The target was PilW, a type IV pilus biogenesis and stability protein from Plesiomonas, or possibly one domain of it. Its site was a mostly helical surface where aromatic and aliphatic side chains lay among polar ones, and the binder was a nanobody. All structures and outcomes came from computational prediction, and none was confirmed by experiment.

Target sequence: MGLCAMRAGKTQEAEGYLIRALKHEPAKGSRLMLLADNELKSGNRAQAQFMLATYDRVLPPSADSLWMHIRLAKINNQYSALNQYGQQLAREYPQSQRYQQFLANEY

Starting nanobody: QLQLVESGGGLVQAGGSMRLSCAASGTISEFSMGWHRQAPGKQRELVAKIMLISPTYDDSVKGRFTISRDNTKNTVYLQMNSLKVEDTAVYYCAAYDILDPDNEYWGQGTQVTVSS

The predicted pose of the binder on its target:
């Protein structure tokens, strides 16, 4: 068993915990996205991406999850994706603080 | 209530190695686990933390210390290599609930003394 397989096993274990927790208490999705944003601000891109990917498996989009997609798309220079998520944020959450931040280019 | 008990501290010569253990009274998979230290006359500082898939380290210990966890044994470890006199401190294990920010738990600490 190689190092990639061992790392995949640890990632799978962490994902399983988050999936179970979010299925049990879906309201904690907003907390998870806050933590992901803080991890991204701290430079921990891989953990933020992992948290967002796991969120998306269990919960529908939210203003916070779309915001995380926008921020990661900006960091990864994925401007087509950034525009698509920005349009979704504008359409689905026009009254959100995250949309105001998007309009202000705070991503 | 989660209880944390540290062990493995003691006296070690500079350049030496030591491994600390922190045994938890219950499941730790929902916690971010960390080691903090407090030297005499100084404020307690974060040494290492492991949340989900990523560890993080204070710059003063990067490359020398390794945090790891075994959720099946409800135990977290701190492997300390290339120890320096300035690593002398009481080391505390801490647990922070990942999805419930009001819950944090602390051990009573274990003394690490590095002699020159």
């Amino acid at each position: 068993m190689g190092l990639c397989a061992m790392r995949a096993g640890k990632t799978q274990e962490a994902e399983g915990y988050l999936i179970r927790a979010l299925k049990h208490e879906p309201a904690k999705g907003s907390r998870l996205m806050l933590l992901a944003d803080n991890e991204l601000k701290s430079g921990n891109r891989a953990q933020a991406q992992f948290m967002l990917a796991t969120y998306d498996r269990v919960l529908p989009p939210s203003a916070d999850s779309l915001w995380m997609h926008i921020r990661l798309a900006k960091i990864n220079n994925q401007y087509s994706a950034l525009n698509q998520y920005g349009q979704q944020l504008a359409r689905e959450y026009p009254q959100s603080q995250r949309y105001q931040q998007f309009l202000a280019n705070e991503y | 209530q989660l209880q944390l008990v540290e062990s493995g501290g003691g006296l070690v010569q500079a350049g030496g190695s030591m491994r600390l253990s922190c045994a938890a009274s219950g499941t730790i998979s929902e916690f971010s686990m960390g080691w903090h230290r407090q030297a005499p006359g100084k404020q307690r500082e974060l040494v290492a933390k492991i949340m989900l898939i990523s560890p993080t380290y204070d710059d003063s210990v990067k490359g020398r210390f390794t945090i790891s966890r075994d959720n099946t044994k409800n135990t977290v470890y701190l492997q300390m290599n290339s120890l320096k006199v300035e690593d002398t401190a009481v080391y505390y294990c801490a647990a922070y609930d990942i999805l419930d920010p009001d819950n944090e738990y602390w051990g009573q600490g274990t003394q690490v003394t590095v002699s020159s």

Numbering ran sequentially along each chain, without an antibody scheme. Initially, the binder's CDR2 loop lay against target residues including Gln47 and Phe50, CDR1 touched the target's Tyr17, and CDR3 reached its Lys28, Arg31 and Leu32. All mutations were made in the template, meaning the best nanobody so far.

The first design put threonine in place of Met51 in CDR2, which had packed against the target's Glu39 and Met51 and made a backbone hydrogen bond to Gln47. Predicted binding was much weaker, and the mutation was dropped. No reliable pose emerged, but threonine was probably too short or too polar for this patch.

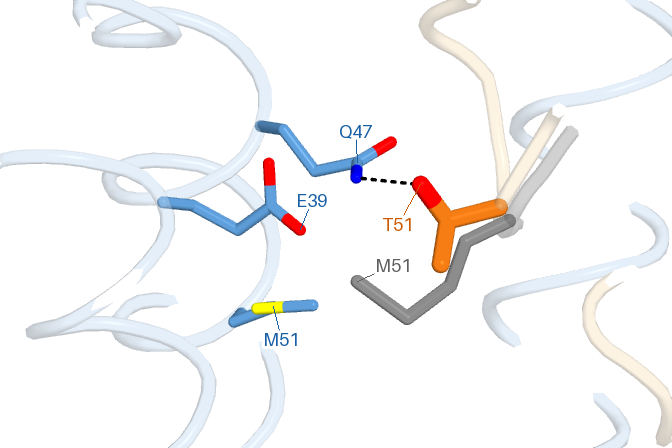
Threonine in place of binder Met51 near target Glu39, Gln47 and Met51, with the old side chain gray, the new one orange and target residues blue. The close-ups each come from a single predicted structure, whose polar contacts are dashed; a bond that most other predictions lack is treated as absent in the text.

Next came threonine in place of Leu52 and glutamate in place of Ile53. The leucine had touched the target's Ala14, Tyr17, Leu18, Phe50 and Met51, and the isoleucine its Gln47 and Phe50. The calculation strongly disfavored the pair and could not place the binder with confidence. Polar groups against this largely hydrophobic surface were a plausible cause.

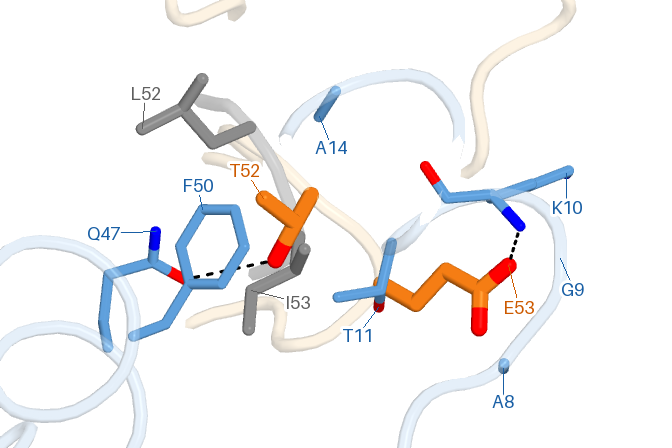
Threonine in place of Leu52 and glutamate in place of Ile53, with target Thr11, Ala14, Gln47 and Phe50.

Phenylalanine in place of Ser29, a CDR1 residue that had only grazed target Tyr17, was combined with isoleucine in place of Leu52 on that hydrophobic surface. The modelled interface improved, and this became the template. Phe29 lay against the target's Glu13, Ala14 and Tyr17, while Ile52 met its Thr11, Ala14 and Phe50 and made a backbone hydrogen bond to Gln47. Binder Asp97 also gained a hydrogen bond to target Tyr17. The ring may have helped by covering more of the helix, though neither mutation was tested alone.

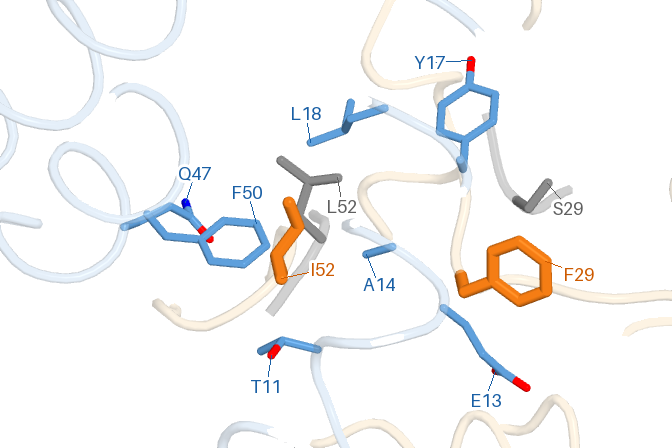
Phenylalanine in place of Ser29 and isoleucine in place of Leu52, with target Thr11, Glu13, Ala14, Tyr17 and Phe50.

Threonine was then tried in place of Ile53, which now touched the target's Thr11, Ala46, Gln47 and Phe50. The mutation was predicted to strengthen binding and was kept. Thr53 retained the backbone bond to target Gln47, added hydrogen bonds to the target's Arg7 and Gln47, and touched its Lys10. The hydroxyl apparently suited this polar edge of the site.

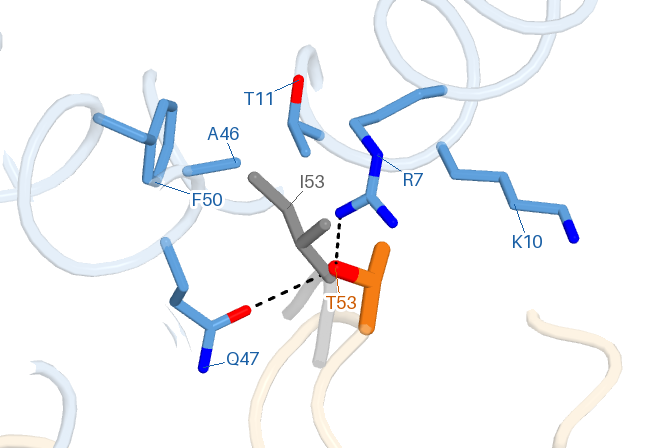
Threonine in place of Ile53, with target Arg7, Lys10, Thr11 and Gln47.

In CDR3, tyrosine went in place of Leu99, which had rested on the target's Leu18 and Leu32. The modelled interface deteriorated sharply, so leucine stayed. There was no dependable pose, but a rigid, hydroxyl-bearing ring may have fitted poorly between the target leucines.

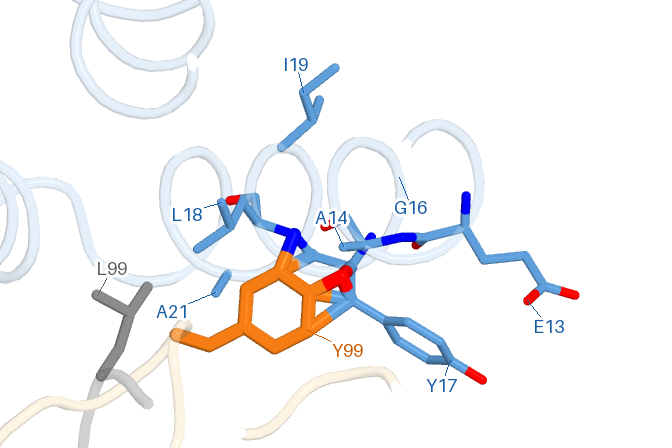
Tyrosine in place of Leu99, with target Tyr17, Leu18 and Ala21.

Another design had phenylalanine in place of Glu30, which had leaned on target Tyr17, and glutamine in place of Thr53, the partner of target Arg7 and Gln47. This was predicted to be highly damaging. The binder's placement became uncertain, and either the lost threonine bonds or the altered CDR1 could have been responsible.

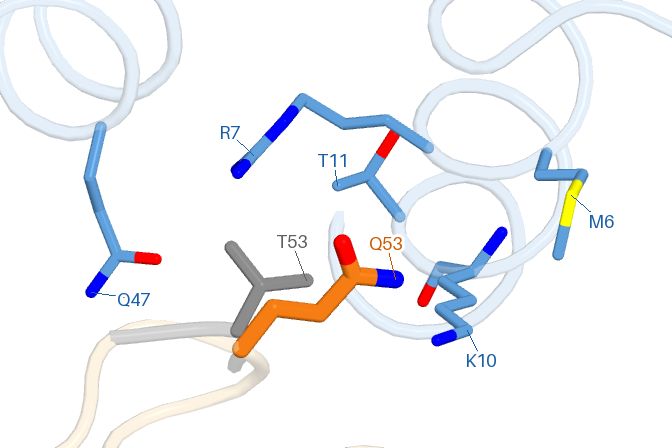
Glutamine in place of Thr53, laid onto the earlier design's pose, with target Arg7, Lys10, Thr11 and Gln47.

Threonine in place of Ile52 changed a residue that had contacted the target's Thr11, Ala14, Gln47 and Phe50. Predicted binding was far weaker, with no trustworthy pose. Since threonine is branched like isoleucine but smaller and polar, the position seemed to need hydrophobic bulk.

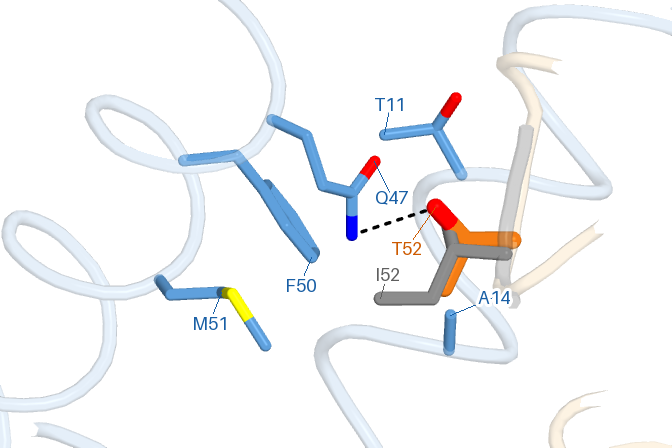
Threonine in place of Ile52, with target Thr11, Ala14, Gln47 and Phe50.

Tyrosine in place of Thr53 came with asparagine in place of Ser54. The threonine had hydrogen-bonded to target Arg7 and Gln47, and the serine to target Glu39 and Gln47. The calculation heavily disfavored the design. Tyr53 packed against the target's Arg7, Thr11, Ala46 and Gln47, but Asn54 made none of the serine's hydrogen bonds, and binder Met51 lost its backbone bond to Gln47. Those losses may have outweighed the new packing.

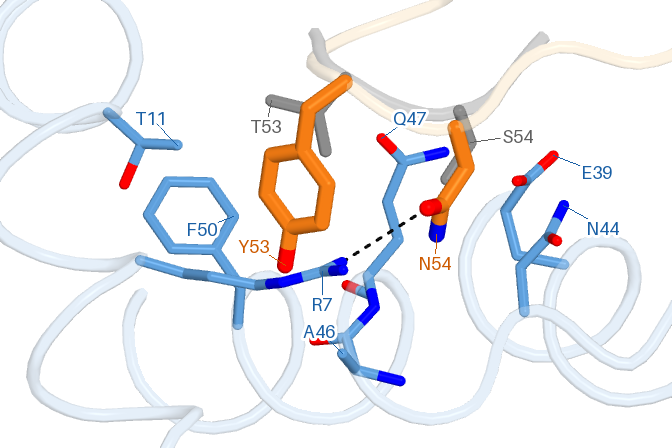
Tyrosine in place of Thr53 and asparagine in place of Ser54, with target Arg7, Glu39, Asn44 and Gln47.

The following design put isoleucine in place of Met51, then touching the target's Leu35, Glu39 and Met51, and phenylalanine in place of Thr53, still bonded to its Arg7 and Gln47. Predicted binding was stronger, and both were carried forward. Ile51 held on to target Glu39 and Met51, while Phe53 spread across target Arg7, Thr11, Ala46, Gln47 and Phe50 and kept the backbone bond. Broad packing plausibly made up for the lost hydroxyl, although each mutation's share was unknown.

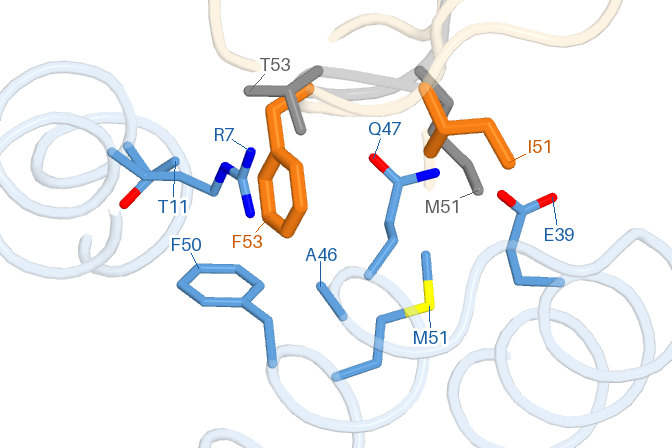
Isoleucine in place of binder Met51 and phenylalanine in place of Thr53, with target Arg7, Glu39, Gln47, Phe50 and Met51.

Threonine in place of Tyr96 altered a CDR3 residue with no consistent target contact. It was predicted to be advantageous and joined the template. Thr96 likewise had no steady partner, but binder Pro55 gained a backbone bond to target Asn44, and binder Asp97 settled against target Tyr17. Direct contacts did not explain the gain.

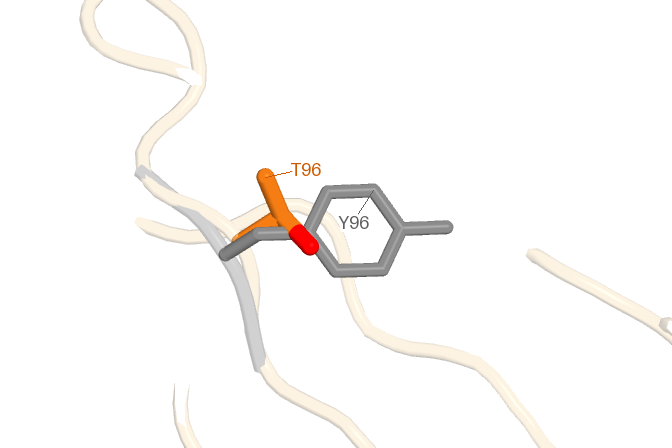
Threonine in place of Tyr96, with no target residue near enough to be drawn.

Alanine in place of Ile52 was paired with tyrosine in place of Leu99. The isoleucine had touched target Thr11 and Phe50, and the leucine target Leu18, Leu22 and Leu32. Together they were predicted to weaken binding greatly. No convincing pose formed, in keeping with the earlier results for a smaller residue at 52 and tyrosine at 99.

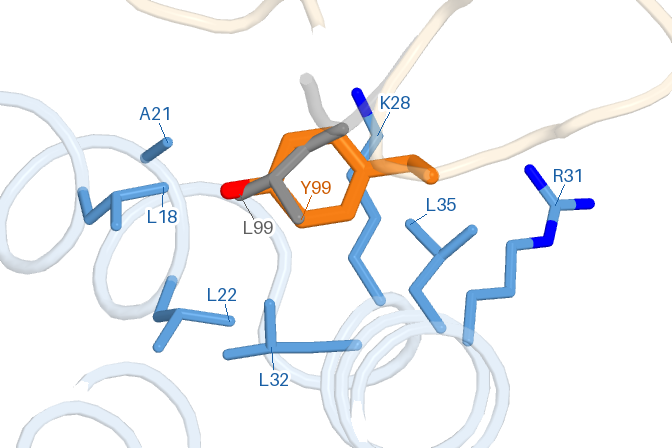
Tyrosine in place of Leu99, with target Leu18, Leu22 and Leu32.

Leucine went in place of Ser54, which had sat against target Asn44 and Gln47, alongside tyrosine in place of Ile98, which had touched target Leu18. The modelled interface deteriorated severely. Both kept their partners, Leu54 adding target Ala46 and Tyr98 adding target Tyr17. However, Ile51 lost target Met51 and Leu99 lost target Leu22, suggesting that extra bulk displaced neighboring residues.

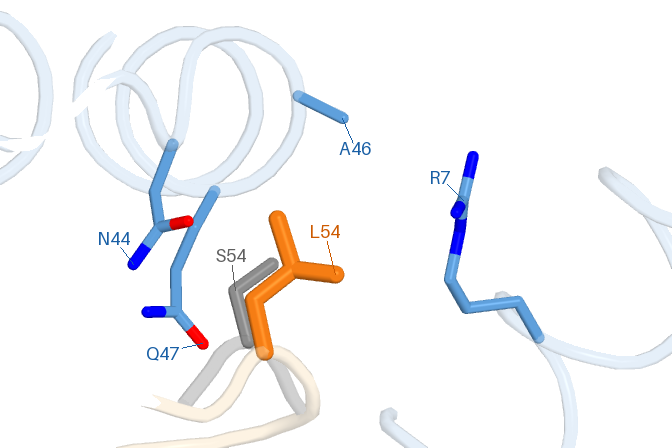
Leucine in place of Ser54, with target Arg7, Asn44, Ala46 and Gln47.

Leucine returned in place of Ile52, beside target Thr11 and Phe50, with aspartate in place of Leu99, among the target leucines. Predicted binding was much weaker, and the pose was unresolved. A charge in a hydrophobic patch was the likelier cause, since the starting design had accommodated Leu52.

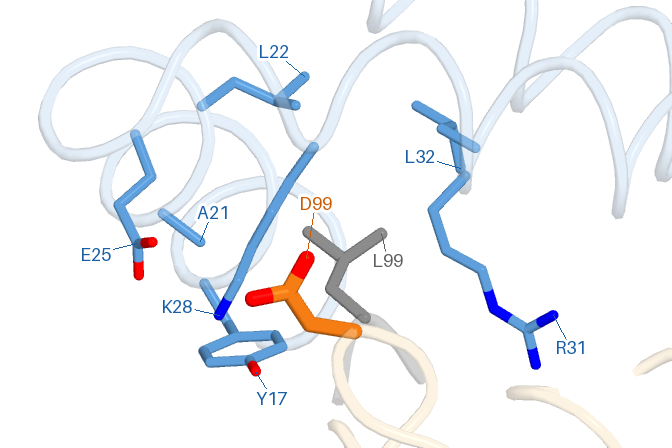
Aspartate in place of Leu99, laid onto the earlier design's pose, with target Leu22, Lys28, Arg31 and Leu32.

Threonine in place of Phe53 and arginine in place of Ser54 changed neighbors that had together covered target residues including Arg7, Asn44, Gln47 and Phe50. The calculation strongly disfavored them. Arg54 formed a salt bridge with target Glu39 but lost the backbone bond to Gln47, Thr53 reached only target Gln47, and Ile51 lost its packing. The new charge pair apparently could not compensate.

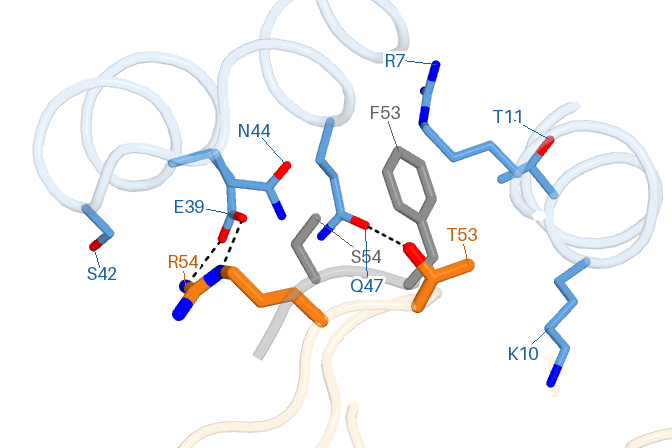
Threonine in place of Phe53 and arginine in place of Ser54, with target Arg7, Glu39, Asn44 and Gln47.

Alanine in place of Ser54, next to target Asn44 and Gln47, was tried with glutamate in place of Asp97, which had hydrogen-bonded to target Tyr17. The modelled interface improved, giving a new template. Both residues preserved the old contacts, while binder Ile98 and Leu99 came onto Tyr17, the latter adding a backbone bond. The longer acid may have let CDR3 sit more snugly, though alanine could also have contributed.

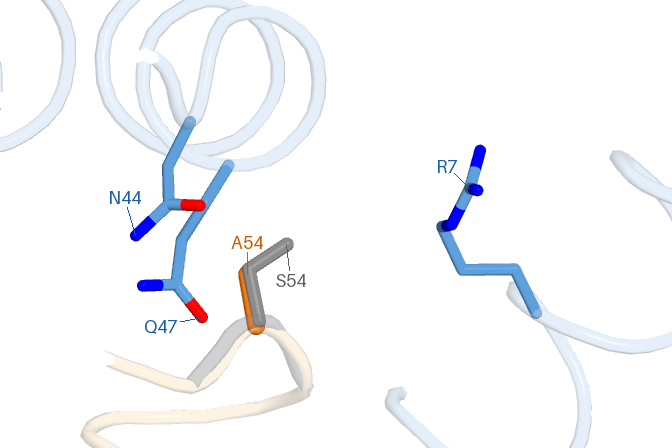
Alanine in place of Ser54, with target Arg7, Asn44 and Gln47.

Methionine in place of Phe29, which had lain on target Glu13 and Tyr17, accompanied glutamine in place of Glu97, which had bonded to that tyrosine. Predicted binding was weaker, and the template stood. Met29 kept the same partners, but Gln97 only brushed target Tyr17, and binder Ile98 and Leu99 lost contact with it. This looser hold probably accounted for the decline.

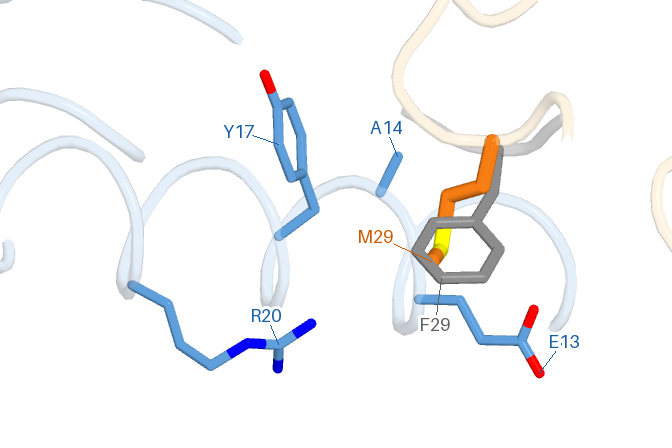
Methionine in place of Phe29, with target Glu13, Ala14, Tyr17 and Arg20.

The best design therefore carried Phe29, Ile51, Ile52, Phe53, Ala54, Thr96 and Glu97. Its interface was confidently modelled, and its predicted binding was far stronger than at the start.

Final nanobody: QLQLVESGGGLVQAGGSMRLSCAASGTIFEFSMGWHRQAPGKQRELVAKIIIFAPTYDDSVKGRFTISRDNTKNTVYLQMNSLKVEDTAVYYCAATEILDPDNEYWGQGTQVTVSS

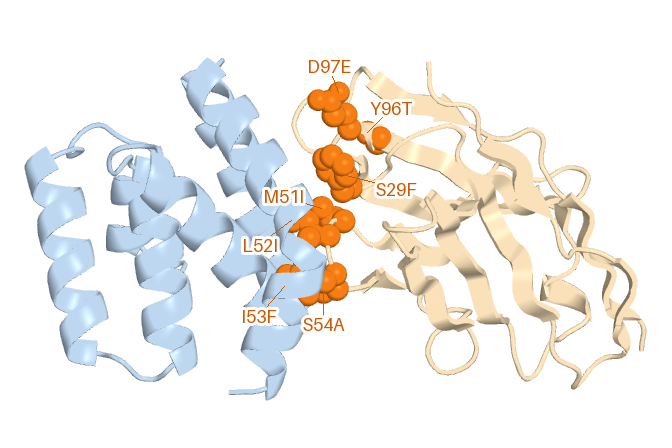
The final complex, with the target pale blue, the binder pale orange and side chains that differ from the start as orange spheres.

Overall, the predictions favored a hydrophobic CDR2 whose backbone hydrogen-bonded to the target's Gln47 and Asn44. That meant sizeable nonpolar side chains at binder positions 51 and 52, facing target Met51 and Phe50, and a small residue at 54. Position 53 accepted either a hydrogen-bonding threonine or, alongside Ile51, a broadly packing phenylalanine. The calculation also favored surrounding target Tyr17 with an aromatic ring at binder position 29 and an acid at 97, keeping Leu99 against the target's leucines, and threonine over tyrosine at 96. It disfavored threonine at 51 or 52 and tyrosine at 99. Larger residues at 54 and aspartate at 99 also looked worth avoiding, although that evidence came only from paired mutations.